Designing a nanobody against a Ruminococcus Spo0A domain protein

The target was the sporulation initiation factor Spo0A C-terminal domain-containing protein from Ruminococcus.

Target sequence: MKKVTEAEVYKLLVRIGVSAGYTGIDYIIRAVFAINAGKVDNLGEVYDIIAKEDNIKSGAVERNIRTAINRAYEHRPRIFSELFSIDSKPTNKLFIYAVVNYFRYGKVGKA

Starting nanobody, numbered sequentially along the chain: QVKLQESGGGLVQPGESLTLSCAVSVRLEDFYIAGWYRQAPGKQREMVASITISGRTNYLDSVKGRFTVSRDNTKNTVKLQMNSLKPEDTAIYYCNAELNTWDETYDYWGQGTQVTVSS

Computed backbone of the complex, before any changes:
Amino acid sequence: MKKVTEAEVYKLLVRIGVSAGYTGIDYIIRAVFAINAGKVDNLGEVYDIIAKEDNIKSGAVERNIRTAINRAYEHRPRIFSELFSIDSKPTNKLFIYAVVNYFRYGKVGKA
Amino acid sequence: QVKLQESGGGLVQPGESLTLSCAVSVRLEDFYIAGWYRQAPGKQREMVASITISGRTNYLDSVKGRFTVSRDNTKNTVKLQMNSLKPEDTAIYYCNAELNTWDETYDYWGQGTQVTVSS
Repeated sequence: MKKVTEAEVYKLLVRIGVSAGYTGIDYIIRAVFAINAGKVDNLGEVYDIIAKEDNIKSGAVERNIRTAINRAYEHRPRIFSELFSIDSKPTNKLFIYAVVNYFRYGKVGKA
Repeated sequence: QVKLQESGGGLVQPGESLTLSCAVSVRLEDFYIAGWYRQAPGKQREMVASITISGRTNYLDSVKGRFTVSRDNTKNTVKLQMNSLKPEDTAIYYCNAELNTWDETYDYWGQGTQVTVSS
């Protein structure tokens, strides 16, 4: 049975159009893992954790994530609808929770 | 099982270059992050360079601009190009790959390759 890994989340994000060349994809993966672990109450806490780890401001984390998601949606809006039932430009919260739920309840390659 | 095998170490003069290579026995693209650590005599092991699956890199300050890490997910190799080598770069260099799952983090290490820069 195949476990959900950072590489699996990365592959989904690239497939839906999140650019591999920007820091935002790294932050999205870390946010997905933090939310799935259940040790944070909201994305603000996630941004603070990432910001502390990377010695940057929480606003920069939020902005990098938002930019990555917005560019992906603008480039490939149909895949957002197909995979997540997202039909308009999502907030960071809507998107990140959609990714978490995708791996929790959807099919991720089984052995 | 996951095996990492380094090669390319040796004895060089100051200012010379070496390329270290790490062969990974499984699909490298299953590892989000991989890289290189080193341990000099009498010192703790330290991160030298890391690279994510997307190619984003991070470097120890003292090697930045001289060392370049790369990964080839098709060939399952991680490389470290070391230019302008100094005696202080003398160490055993270890390949590392990190696997994070929702449950646990696993670290895999090679056996190391010696790099010696004569003084």

The structures and binding effects described here were computed, and however believable, none was measured.

The first design, N100F + T101L, ranked far lower than the starting baseline. In CDR3, N100 had hydrogen-bonded to the target's E6, and T101 had rested against its K3. The variant could not be placed reliably on the target, leaving the responsible substitution unclear.

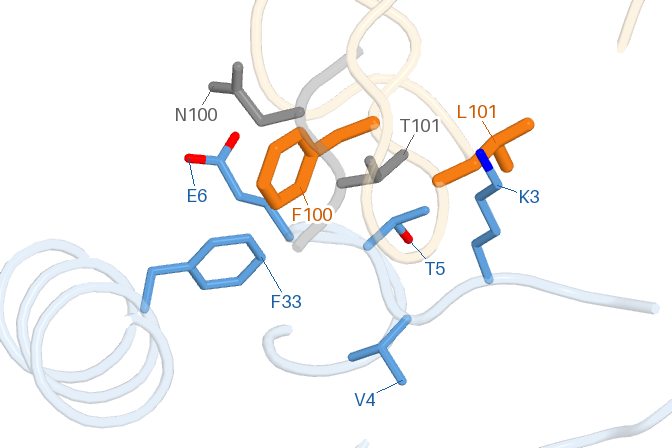
N100F + T101L laid onto the earlier pose near target K3, E6 and F33, with old side chains gray, new ones orange and target residues blue. In every panel, a dashed line is a polar contact in that particular model; a bond that most other predictions lack is treated as absent in the text.

W102F + E104S ranked higher and became the baseline. In CDR3, F102 kept tryptophan's backbone hydrogen bond to target V4 and its contacts with V4, F33, N36, F103 and R104, adding contact with V32 and a backbone hydrogen bond to N36. The smaller ring may have fitted this largely hydrophobic pocket better. Binder position 104 made no lasting contact, but removing its charge could also have mattered.

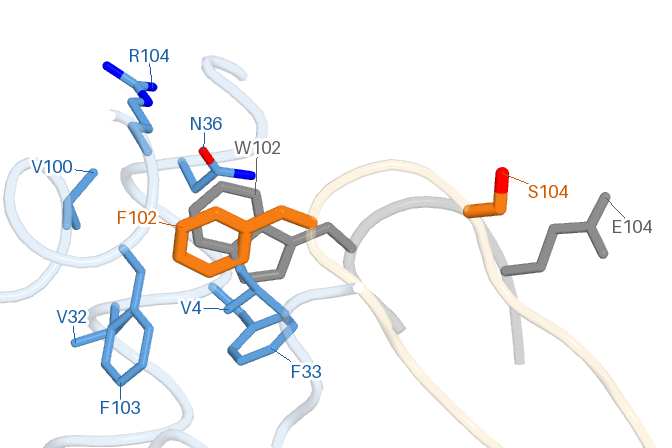
W102F + E104S with target V4, V32, F33, N36 and F103.

With Y32L, the design ranked much lower. This CDR1 tyrosine had lain against the target's E6, Y10 and I29 and hydrogen-bonded to D26. Leucine has neither ring nor hydroxyl, and no dependable binding pose emerged.

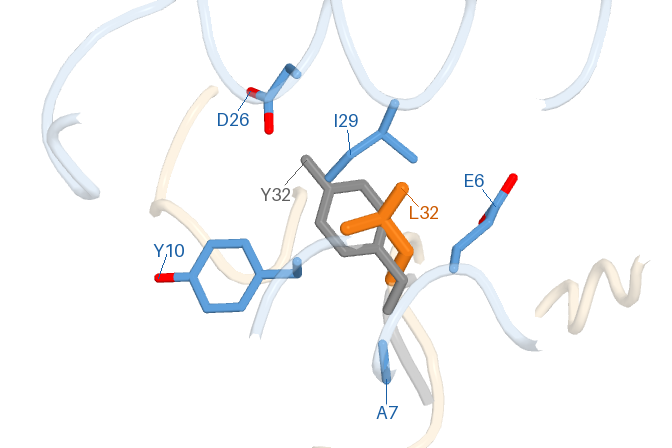
Y32L with target E6, Y10, D26 and I29.

N100S also ranked far lower. Serine preserved the backbone hydrogen bond to target E6 but lost the side-chain bond to it and the contact with F33, probably because it was too short. Binder Y106 also lost its hydrogen bond to target K3.

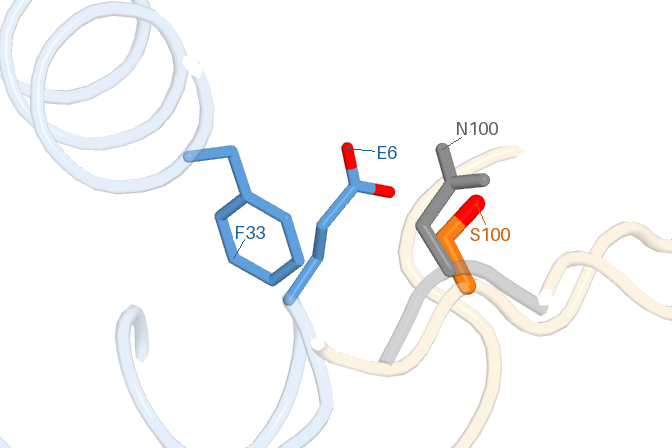
N100S with target E6 and F33.

Y32L + T101S ranked well below the baseline. It replaced the tyrosine and the threonine beside target K3, and its position on the target was uncertain. Y32L alone had done the same, so this said little about serine.

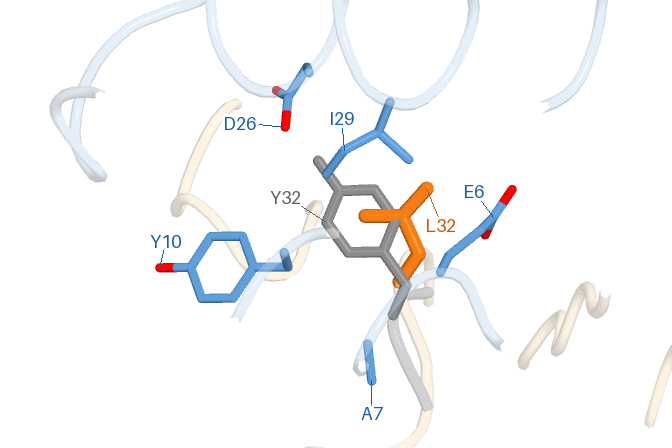
Y32L with target E6, A7, Y10, D26 and I29.

Y32N + R56K ranked about level and was not kept. N32 gave up the target's Y10, I29 and D26 but hydrogen-bonded to E6. In CDR2, K56 formed a salt bridge with target D54 in place of arginine's with D26, and approached the positive R30. The new interactions may have offset the losses.

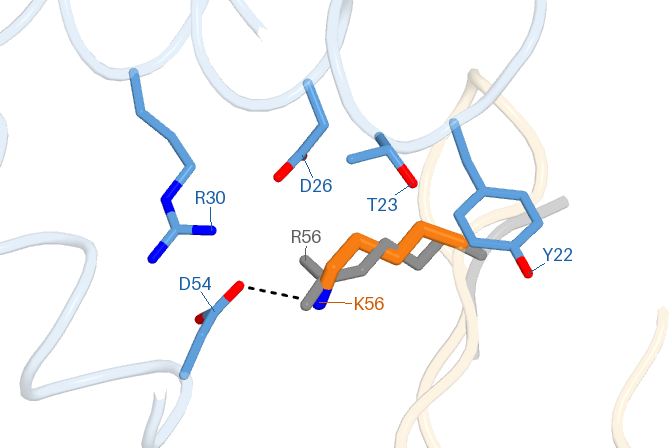
R56K with target T23, D26, R30 and D54.

The design carrying R27W ranked lower. Neither side chain at this CDR1 position held a persistent contact with the target. Binder Y106 lost its hydrogen bond to target K3, but nothing local explained the drop.

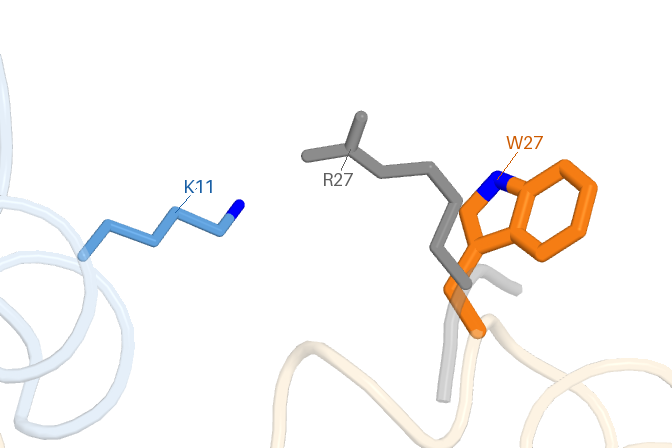
R27W with target K11.

I53L ranked higher and was carried forward. This CDR2 residue still lay against the target's A7 and Y10, and gained a backbone hydrogen bond to Y10. Binder D30 gained a salt bridge with target K11, and R56 leaned on target D26, although Y106 lost its bond to K3. Moving the side chain's branch point outward may have let the loops settle better.

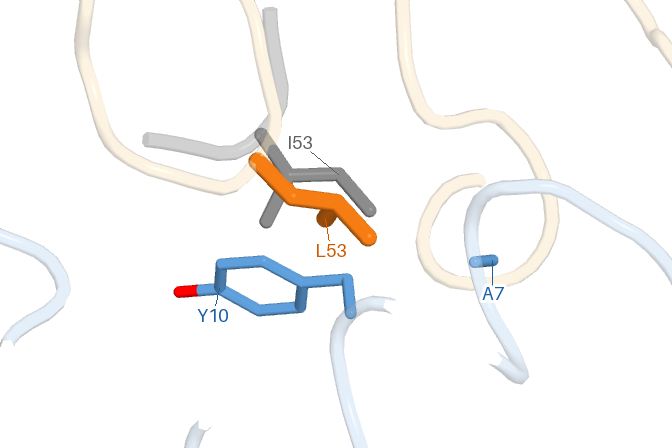
I53L with target A7 and Y10.

Y32H ranked far lower. Histidine still touched target E6 but lost Y10 and I29, suggesting that the smaller, more polar ring covered this patch poorly. Binder T52 gained a hydrogen bond to target D26, evidently too little compensation.

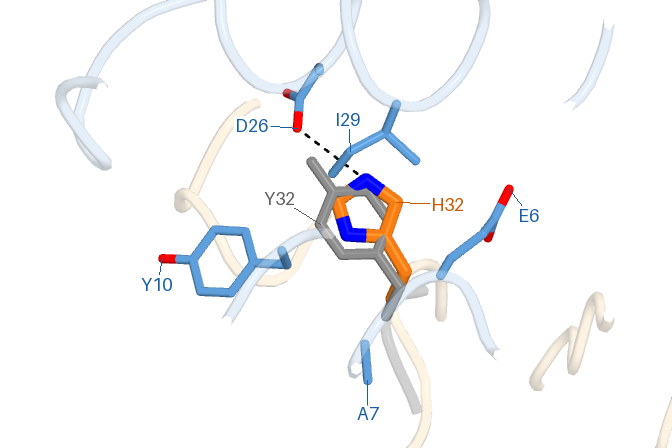
Y32H with target E6, Y10, D26 and I29.

N100K + T101S ranked higher, giving a new baseline. K100 lost asparagine's side-chain hydrogen bond to target E6 but kept the backbone bond and, unlike the earlier serine, still reached F33. Its positive charge may also have suited E6. S101 settled against target T5, which threonine had only grazed, while binder L99 lost that contact. Neither substitution could be credited alone.

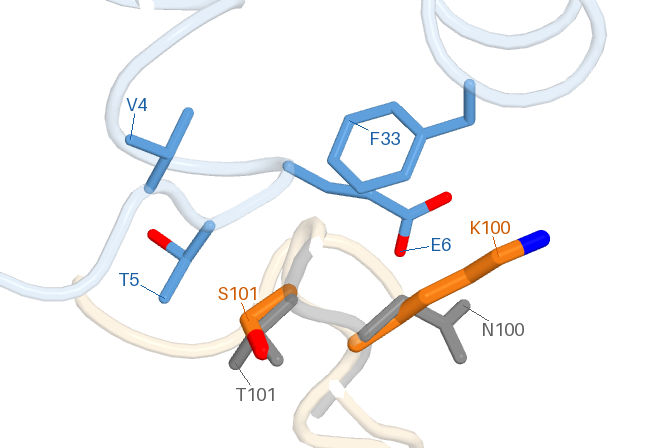
N100K + T101S with target V4, T5, E6 and F33.

For R56M + F102Y, the ranking was lower. Methionine touched the target's T23 and D26 but gave up arginine's salt bridge with D54 and hydrogen bond to Y27. Y102 kept most pocket contacts, losing target R104 and the backbone bond to N36. Either the missing charge or a hydroxyl in a greasy pocket could have been costly.

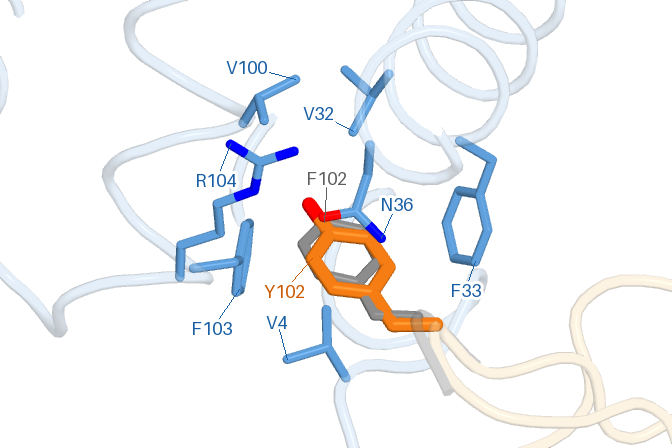
F102Y with target V4, V32, F33, N36, F103 and R104.

Y32F + F102Q ranked much lower. F32 retained tyrosine's packing but could not hydrogen-bond to target D26. Q102 formed hydrogen bonds with the target's V4 and N36, yet lost V32, F33, F103 and R104. Polar bonds seemed a poor exchange for filling the pocket, though the missing hydroxyl may have contributed.

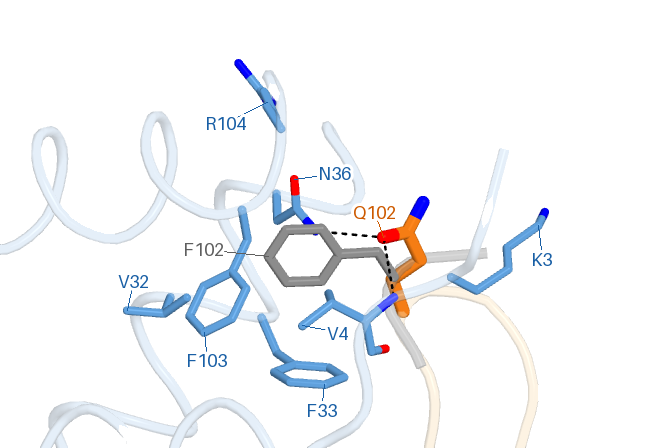
F102Q with target K3, V4, F33, N36 and F103.

Y32F + S54F likewise ranked far lower. The bond from position 32 to target D26 disappeared again. In CDR2, F54 pressed against the target's Y10, I25 and D26, where serine had made little contact, while binder F102 lost its backbone bond to N36. The added bulk may have shifted the nanobody and denied D26 a polar partner.

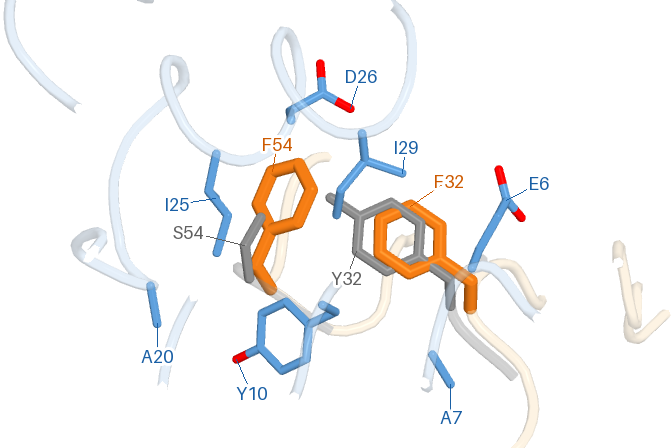
Y32F + S54F with target Y10, I25, D26 and I29.

L53F + S54N ranked far beneath the baseline. Both new residues touched target Y10, but position 53 lost A7, and binder D30 lost its salt bridge with K11. Larger side chains may have crowded this part of CDR2.

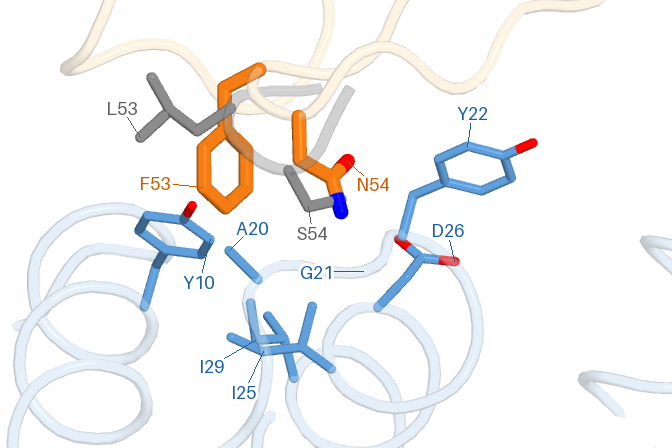
L53F + S54N with target Y10, A20 and I25.

I33T + E98R ranked higher and was adopted. Position 33 in CDR1 only brushed target E6, before and after. In CDR3, E98 had put a negative charge near that same glutamate, whereas R98 made no regular contact. Relief of repulsion was a plausible explanation, although the substitutions were not tested separately.

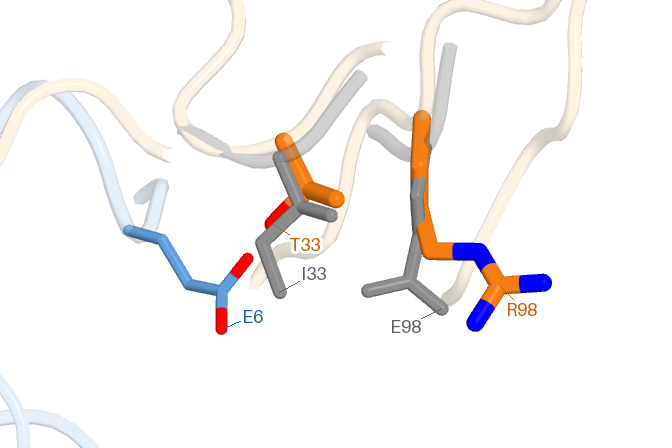
I33T + E98R with target E6.

L53I + F102E ranked much lower. Restoring isoleucine lost the contact with target A7 and the backbone bond to Y10. Like glutamine, E102 hydrogen-bonded to the target's V4 and N36 but abandoned V32, F33 and F103, and binder K100 also lost F33. Undoing a favorable substitution and placing a charge at a hydrophobic pocket probably both hurt.

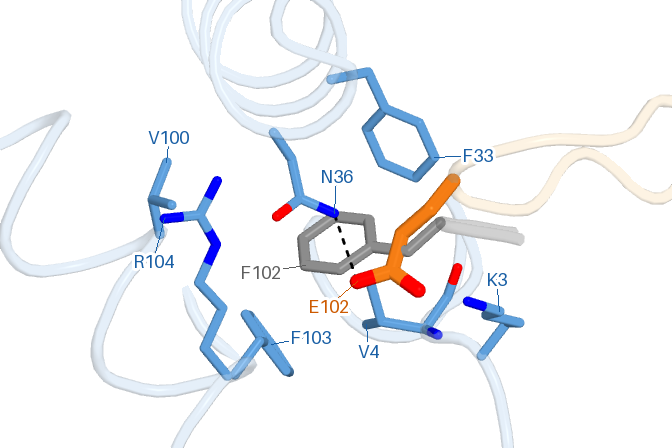
F102E with target K3, V4, F33, N36 and F103.

The best design carried I33T + I53L + E98R + N100K + T101S + W102F + E104S. It ranked far higher than the start, with a confidently predicted interface.

Final sequence: QVKLQESGGGLVQPGESLTLSCAVSVRLEDFYTAGWYRQAPGKQREMVASITLSGRTNYLDSVKGRFTVSRDNTKNTVKLQMNSLKPEDTAIYYCNARLKSFDSTYDYWGQGTQVTVSS

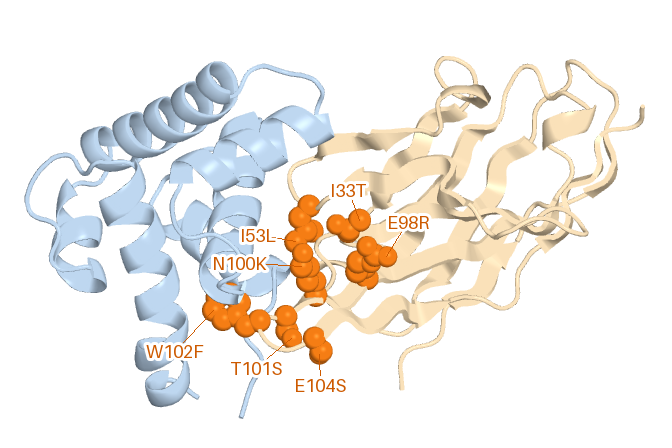
The final complex, with the target pale blue, the binder pale orange and side chains that differ from the start as orange spheres.

For this target, the predictions favored a CDR3 whose backbone bonded to target V4 and E6, with phenylalanine at binder position 102 among the target's V4, V32, F33, N36 and F103. They favored a side chain at 100 that reached target F33, best seen with lysine alongside serine at 101. Binder Y32 supplied a ring for target Y10 and I29 and a hydroxyl for D26, and only asparagine, paired with K56, matched it. Leucine suited position 53 against target A7 and Y10. The preferred charges were positive at binder 56, near target D26 and D54, and negative at binder 30, near target K11.

The predictions argued against leucine or histidine at binder position 32, serine at 100 and tryptophan at 27. Less certainly, because those substitutions came in pairs, they also disfavored polar or charged residues at 102, extra bulk at 53 and 54, and a negative charge at 98 beside the target's E6.